Redesigning an antibody Fv against an archaeal UPF0201 protein

The binder covers a surface of helices and neighbouring loops on the UPF0201 protein ThorAB25_10430, where charged side chains mix with aromatic ones. All structures and outcomes here are model predictions, not laboratory measurements.

Target sequence: MEILIICPVNPTEDINKIGKAVENLLGRSDFETVDTDDVSEISASYTNRDTINHVRQTIHETRIIDAARKRIQSNWNGTSTKIYFDKQAAFARKLRIIDDNLELPPLGSIEIVLSFDSEQEFEEFVYWFTPPTKDGKIINH

Starting design, the first running best: VH: EVQLQESGPSLVKPSQTLSLTCSVTGDEVSKRYWSWIRKFPGNKLEYMGYIDDDGDAYYHPSLKSRISITRDTSKNQYYLQLNSVTTEDTATYYCASLGGEVWGAGTTVTVSS VL: DIVLTQSPATLSVTPGDSVSLSCRASQSLSEDFHWYQQKSHESPRLLIKYIDQLKSGIPSRFSGSGSGTDFTLSINSVETEDFGMYFCQQTREFPPTFGGGTKLEIK

Predicted complex (target, then binder):
Amino acid sequence: MEILIICPVNPTEDINKIGKAVENLLGRSDFETVDTDDVSEISASYTNRDTINHVRQTIHETRIIDAARKRIQSNWNGTSTKIYFDKQAAFARKLRIIDDNLELPPLGSIEIVLSFDSEQEFEEFVYWFTPPTKDGKIINH
Amino acid sequence: EVQLQESGPSLVKPSQTLSLTCSVTGDEVSKRYWSWIRKFPGNKLEYMGYIDDDGDAYYHPSLKSRISITRDTSKNQYYLQLNSVTTEDTATYYCASLGGEVWGAGTTVTVSS
Amino acid sequence: DIVLTQSPATLSVTPGDSVSLSCRASQSLSEDFHWYQQKSHESPRLLIKYIDQLKSGIPSRFSGSGSGTDFTLSINSVETEDFGMYFCQQTREFPPTFGGGTKLEIK
Repeated sequence: MEILIICPVNPTEDINKIGKAVENLLGRSDFETVDTDDVSEISASYTNRDTINHVRQTIHETRIIDAARKRIQSNWNGTSTKIYFDKQAAFARKLRIIDDNLELPPLGSIEIVLSFDSEQEFEEFVYWFTPPTKDGKIINH
Repeated sequence: EVQLQESGPSLVKPSQTLSLTCSVTGDEVSKRYWSWIRKFPGNKLEYMGYIDDDGDAYYHPSLKSRISITRDTSKNQYYLQLNSVTTEDTATYYCASLGGEVWGAGTTVTVSS
Repeated sequence: DIVLTQSPATLSVTPGDSVSLSCRASQSLSEDFHWYQQKSHESPRLLIKYIDQLKSGIPSRFSGSGSGTDFTLSINSVETEDFGMYFCQQTREFPPTFGGGTKLEIK
């Protein structure tokens, strides 16, 4: 699988604060900062789902599993999916999913793009990242 | 190409333990999530549980007290154990990948005196 | 557990007919709804994942639709190879559950 993190930094934003927001979301700071004349961007690329385990744990602890599950399943196109998180919430160490009904990335978002080698791998990821719930809670094994 | 094959007894007596093996070829049992599903007489399907890539198993609540799903990575197999069977456990048992992409051929188990 | 109710129990058609199979859930589902086919002496075959995503190798005459509690499998111009059992499945809550099935048979 492939995991791509994309966070544009707007001219009015403090790149250090946006970097902290991404760090708070991922639980890691090995992302790249790219500066251009028009747009600054924070990005990362990973190949192992464990690299986003902090995002997974935060989803479980804040009880937004069903919302996150709906987003990654609704955006699933047969090879990839995506989910957006609020930069401001992430800076405050909170997790908020942004509405992605628009064709463009929502303003103020951190984008996670997930690509899979098979539909089987995607289904397994759904069970790992956003396991089935009862009354909004993960069942014990 | 991933292939699944069930094996085990076709007849089990009431109160005994039903033990089935799923042999996996074309993939590593420890890298994927695997399920057990059964089909009762009358075409009723029941999802029994699954085992994840860490070897942790998750069970249907009505079966949790008497079911066990395990694996052996050296044999590339995973297993179903169902204790204290009754005639109501008579079914065709399938192993399958978690998402239902791949299924075994199924094995019919009759529970009878 | 989420109960899935399929209707009709049996659907008798002539090849070339277009048909719809219904599945109703006891509570609202999100995307976690799937369709299977099972022919005599075969294992279940996944047809459609996530309401409307047709699996590779499944003919385009099959389509899925629905939301909330009401879901439909449509077959445009039934072929002789399509006769058999059809099951809906939810994976929204654990345990996953199946509908009781619809038998599609030749008239």

Numbering is sequential along each chain, not a standard antibody scheme. Binder residues are marked heavy-chain or light-chain, and all others belong to the target.

Trial 1 swaps light-chain E31M and F94W. The glutamate rests against Q73 and S74, the phenylalanine against I139. The pair is expected to weaken binding sharply. No reliable pose emerges, so contacts cannot say whether the lost charge or the larger ring matters.

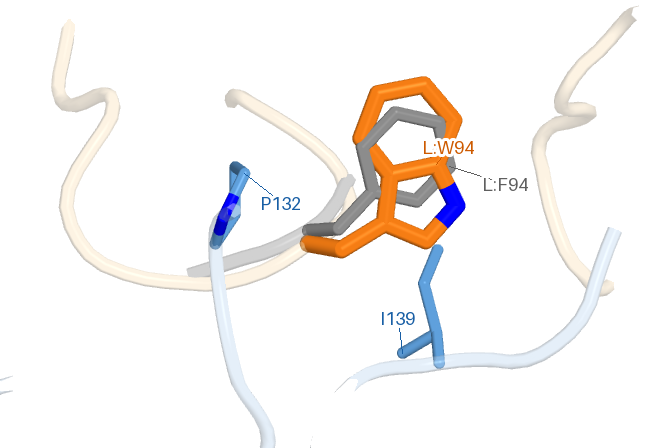
Light-chain F94W laid on the starting pose near P132 and I139, with the old side chain gray, the new one orange and target residues blue. Dashes in these pictures mark polar contacts in a single prediction; the text follows the consensus of the predictions, so the two can differ.

Trial 2 combines heavy-chain G99K with light-chain K55N and P96L. The glycine grazes E123, the lysine forms a salt bridge with E119, and the proline brushes Y127. This binder is predicted to be a much weaker hit than the running best. Its placement is uncertain, though crowding at the glycine and the loss of a charge pair are plausible costs.

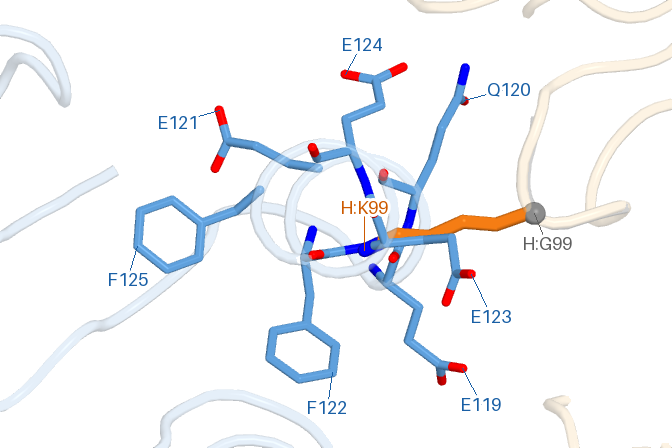
Heavy-chain G99K laid on the starting pose near E119, E123 and E124.

Trial 3 makes heavy-chain G99M, at the glycine beside E123, and light-chain E31S, at the glutamate touching Q73 and S74. With these swaps, the complex is predicted to form far less readily. The model cannot place the binder with confidence. The heavy-chain loop may need glycine's small size, but neither swap is tested alone.

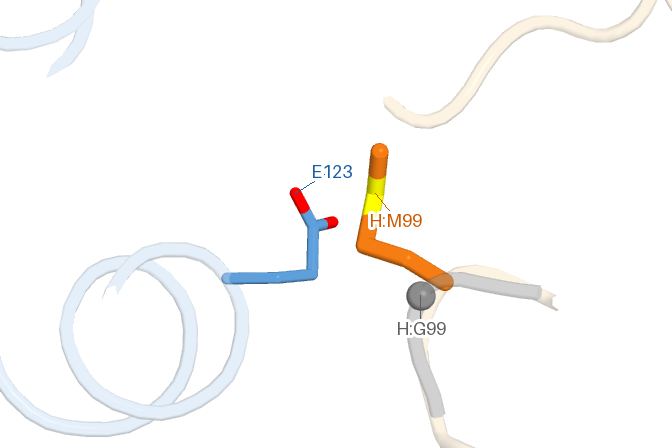
Heavy-chain G99M laid on the starting pose beside E123.

Trial 4 swaps heavy-chain Y33N and D53W. The tyrosine lies against E124 and Y127 and hydrogen-bonds to R49, which also forms a salt bridge with the aspartate. The swaps are expected to weaken binding greatly. Without a dependable pose, one can only infer that removing both the ring and the charge facing R49 is costly.

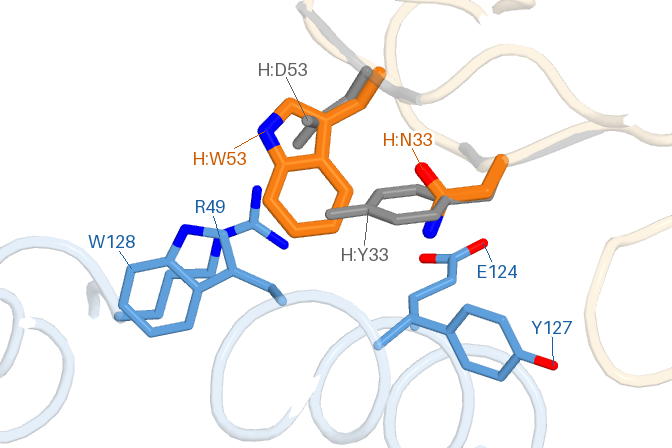
Heavy-chain Y33N and D53W laid on the starting pose near R49, E124 and Y127.

Trial 5 makes light-chain D32Y and P96M. The aspartate pairs with R69 and hydrogen-bonds to Q73, while the proline skims Y127. The result is a much weaker predicted hit than the running best. The binding geometry is unresolved, but both replacements are larger and may not fit.

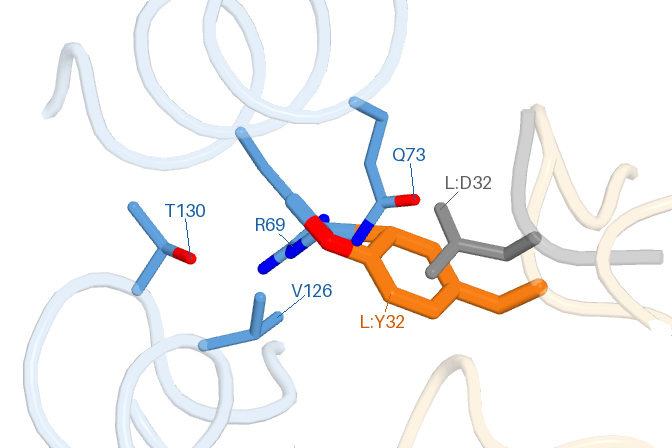
Light-chain D32Y near R69 and Q73.

Trial 6 swaps heavy-chain R32K, D56N and Y58R. The arginine touches Q120 and E124, and the other two meet H141. The modelled complex forms far less readily. No trustworthy pose explains this, though trading a ring for arginine beside H141 is the most drastic chemical change.

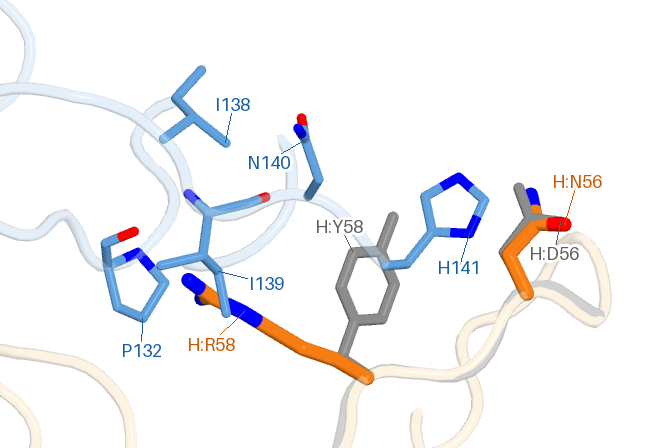
Heavy-chain Y58R and D56N laid on the starting pose near I139, N140 and H141.

Trial 7 makes light-chain E31N and Y50T. The glutamate contacts Q73 and S74, while the tyrosine sits against Q73, W76 and F122 and hydrogen-bonds to E123. Binding is expected to weaken sharply. The pose is uncertain, but threonine is probably too short to fill the tyrosine's aromatic niche.

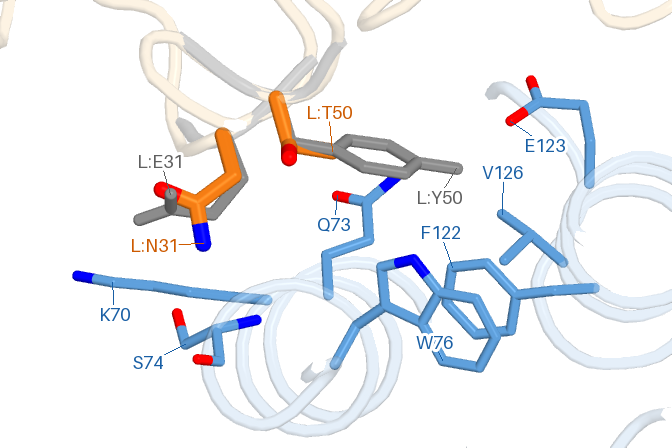
Light-chain Y50T and E31N laid on the starting pose near Q73, S74, W76 and F122.

Trial 8 swaps heavy-chain Y33W and S97D. The tyrosine contacts R49, E124 and Y127, and the serine just reaches Q120. This binder is predicted to be a hit comparable to the running best, and is not carried forward. Tryptophan keeps the contacts with E124 and Y127 and adds W128, but loses the hydrogen bond to R49. Aspartate settles against Q120, while heavy-chain R32 leaves that residue. Gains and losses seem to cancel.

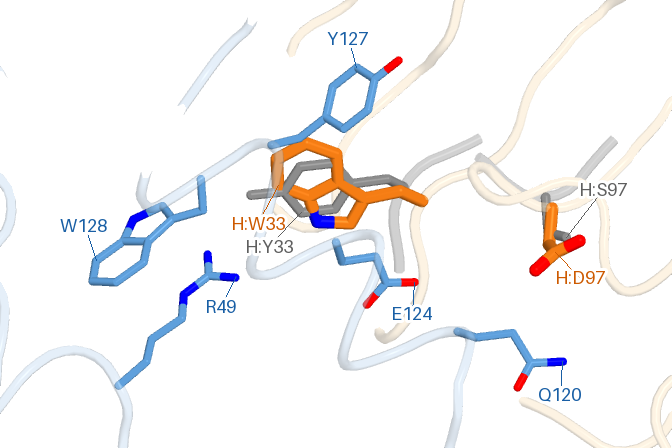
Heavy-chain Y33W and S97D near R49, Q120, Y127 and W128.

Trial 9 combines heavy-chain S97I and L98R with light-chain K55Q. The serine grazes Q120, the leucine lies against E123, E124 and Y127, and the lysine pairs with E119. The complex is predicted to form much less readily, and has no reliable pose. Arginine may be awkward to bury despite the nearby acids, and glutamine cannot replace the salt bridge.

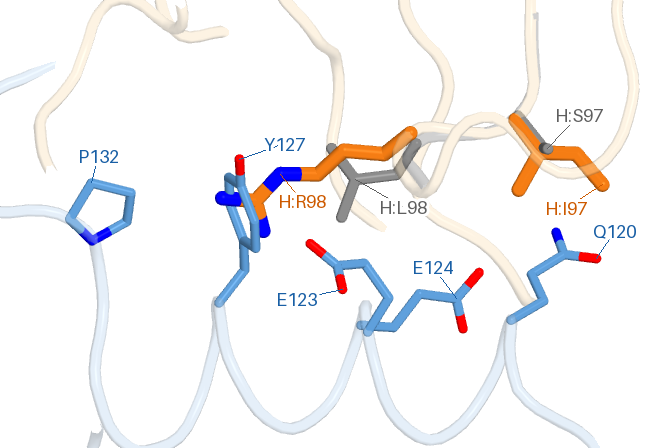
Heavy-chain L98R and S97I laid on the starting pose near Q120, E123, E124 and Y127.

Trial 10 makes heavy-chain L98V, shortening the side chain against E123, E124 and Y127, and light-chain E31M, beside Q73 and S74. The pair is expected to weaken binding greatly. The model offers no convincing placement. The light-chain swap recurs from trial 1, which casts suspicion on it without isolating it.

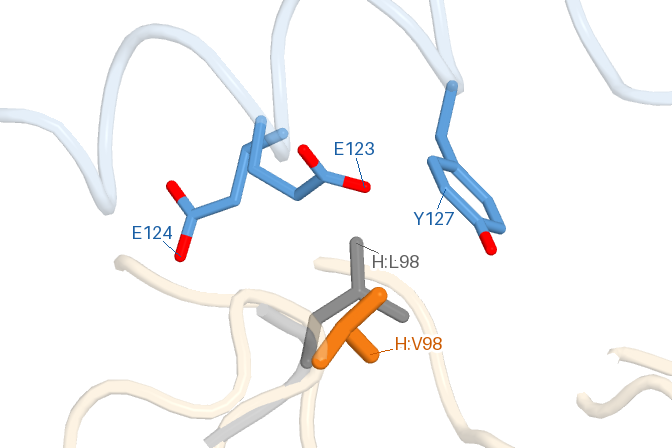
Heavy-chain L98V laid on the starting pose near E123, E124 and Y127.

Trial 11 combines heavy-chain Y58A with light-chain S30R and Y50F. The heavy-chain tyrosine meets H141, the serine brushes K70, and the light-chain tyrosine hydrogen-bonds to E123 from beside W76 and F122. The binder is a far weaker predicted hit than the running best. Its pose is unsettled, but each swap has a possible cost: a missing ring, a positive charge near K70, or a missing hydroxyl.

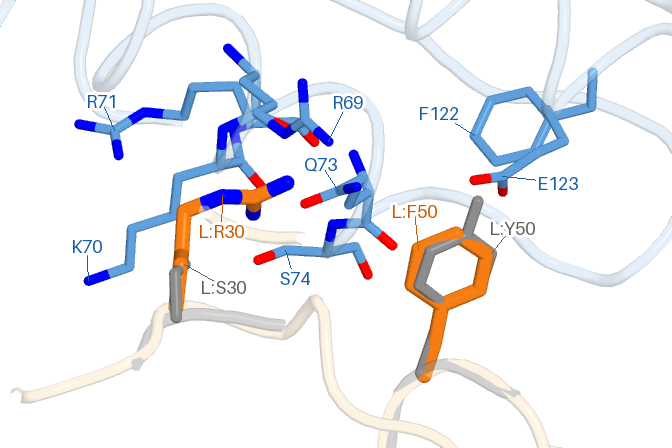
Light-chain Y50F and S30R laid on the starting pose near K70, F122 and E123.

Trial 12 combines heavy-chain R32H and L98V with light-chain D32S. The arginine touches Q120 and E124, the leucine touches E123, E124 and Y127, and the aspartate engages R69 and Q73. The complex is predicted to form more readily, and this becomes the running best. Histidine keeps the arginine's neighbours and adds a hydrogen bond to E124. Valine retains E124 and Y127, and serine keeps the hydrogen bond to Q73 without the R69 salt bridge. Elsewhere, heavy-chain E101 moves away from the like-charged E119, and light-chain Q53 and R92 gain hydrogen bonds to the target backbone. Smaller side chains may let the binder seat better, though the credit cannot be divided.

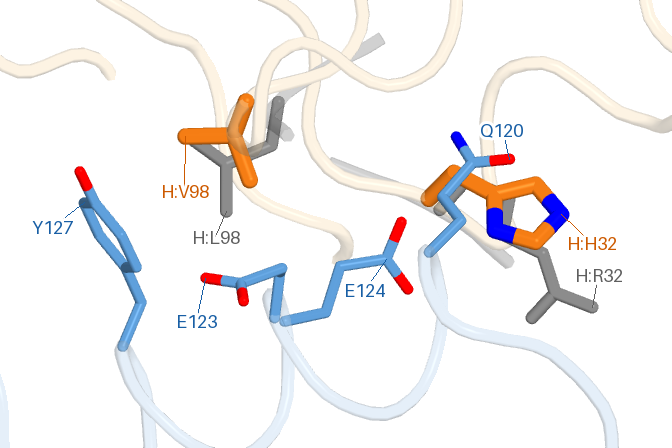
Heavy-chain R32H and L98V near Q120, E124 and Y127.

Trial 13 swaps light-chain K49H and F94L on this new background. The framework lysine forms a salt bridge with E123. The phenylalanine covers P132 and I139, and its backbone hydrogen-bonds to that of T133. The swaps are expected to weaken binding sharply. Histidine only skims W76, E119 and E123, while leucine holds P132 but loses I139 and T133. Both replacements seem to lack reach, and histidine is also mostly uncharged.

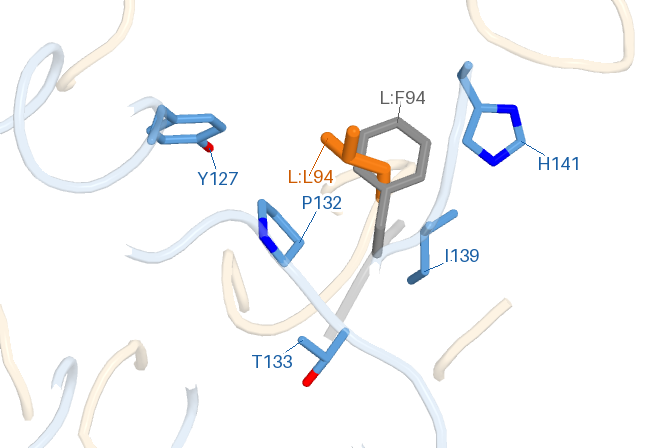
Light-chain F94L near P132, T133 and I139.

Trial 14 makes light-chain S30H and K49R. The serine now rests against K70, and the lysine pairs with E123. The predicted hit is comparable to the running best, which stays unchanged. Histidine still touches K70, and arginine bridges both E119 and E123. A long positive side chain appears to suit this acidic patch, although the added salt bridge brings no net gain in this pairing.

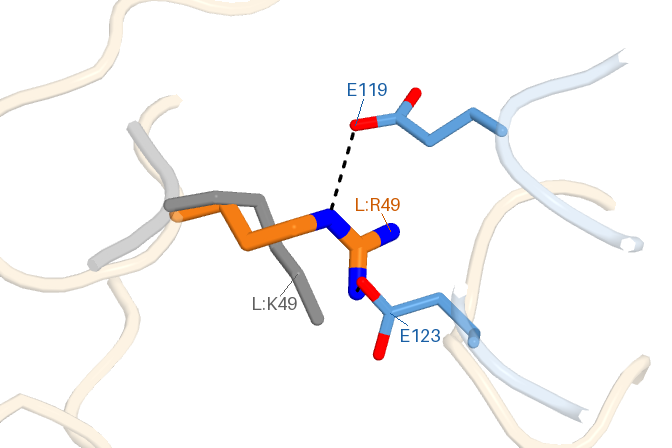
Light-chain K49R near E119 and E123.

Trial 15 combines heavy-chain W34H and Y50F with light-chain S30Y. The tryptophan grazes Q120, the tyrosine lies against Y127, and the serine meets K70. The complex is predicted to form far less readily. No dependable pose shows why, though this tryptophan usually faces into the antibody fold and may support its loop.

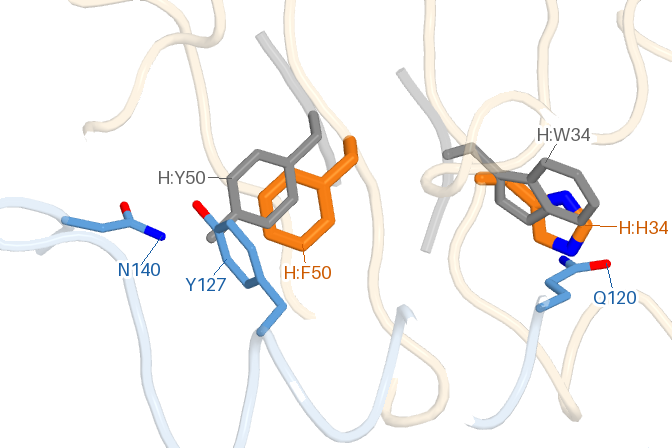
Heavy-chain Y50F and W34H near Q120, Y127 and N140.

Trial 16 swaps light-chain R92N and F94W. The arginine forms a salt bridge with D66, the phenylalanine covers P132 and I139, and both make backbone hydrogen bonds to T133. The pair is expected to improve binding and becomes the running best. Asparagine gives up D66 and T133 and only brushes R69, while tryptophan keeps the phenylalanine's contacts. Heavy-chain Y50 gains P132, and light-chain E93 gains K134. The broader ring may fit this loop better, but it is not tested alone. The same ring appeared in trial 1, so accompanying swaps evidently matter.

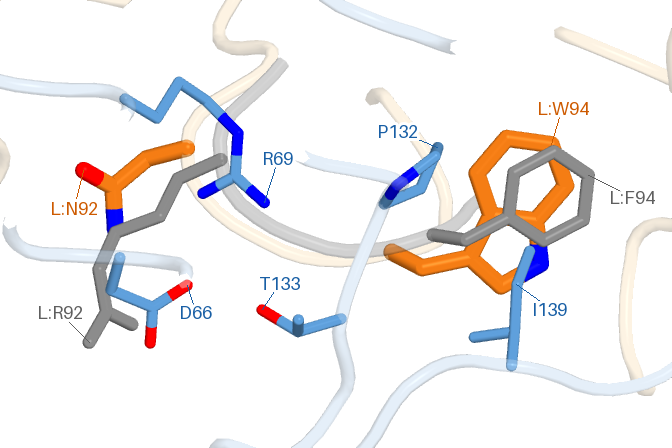
Light-chain F94W and R92N near D66, R69, P132 and I139.

The overall best carries heavy-chain R32H and L98V with light-chain D32S, R92N and F94W. It has a confidently modelled interface and is predicted to bind far better than the start.

Final design: VH: EVQLQESGPSLVKPSQTLSLTCSVTGDEVSKHYWSWIRKFPGNKLEYMGYIDDDGDAYYHPSLKSRISITRDTSKNQYYLQLNSVTTEDTATYYCASVGGEVWGAGTTVTVSS VL: DIVLTQSPATLSVTPGDSVSLSCRASQSLSESFHWYQQKSHESPRLLIKYIDQLKSGIPSRFSGSGSGTDFTLSINSVETEDFGMYFCQQTNEWPPTFGGGTKLEIK

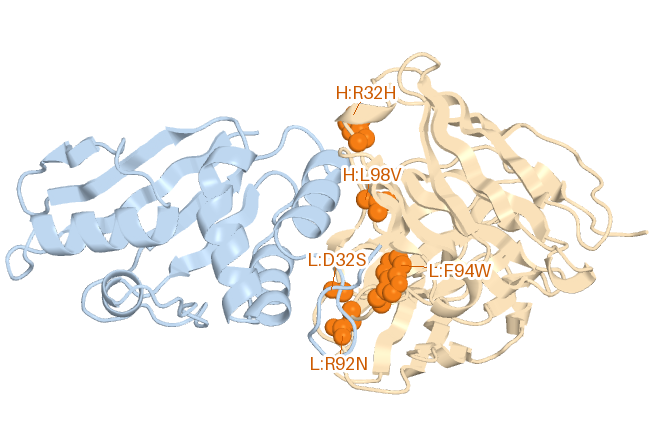
The final complex, with the target pale blue, the binder pale orange and the changed side chains as orange spheres.

On the target's acidic helix, the predictions favor long positive side chains at light-chain 49 and 55, facing E123 and E119, and a histidine at heavy-chain 32 that hydrogen-bonds to E124. They favor aromatic rings at heavy-chain 33 and 50 against Y127, with a compact hydrophobic residue at heavy-chain 98. Tyrosines at light-chain 50, beside W76 and F122, and heavy-chain 58, beside H141, are worth keeping, as is heavy-chain D53 opposite R49. Light-chain 94 suits a large ring over P132 and I139, and light-chain 32 a small polar group for Q73. The salt bridges to D66 and R69 appear dispensable.

The predictions argue against stripping those rings or the charges facing the acidic helix, enlarging heavy-chain G99 or light-chain P96, and replacing light-chain E31. These cautions are tentative, because each comes from swaps made in combination.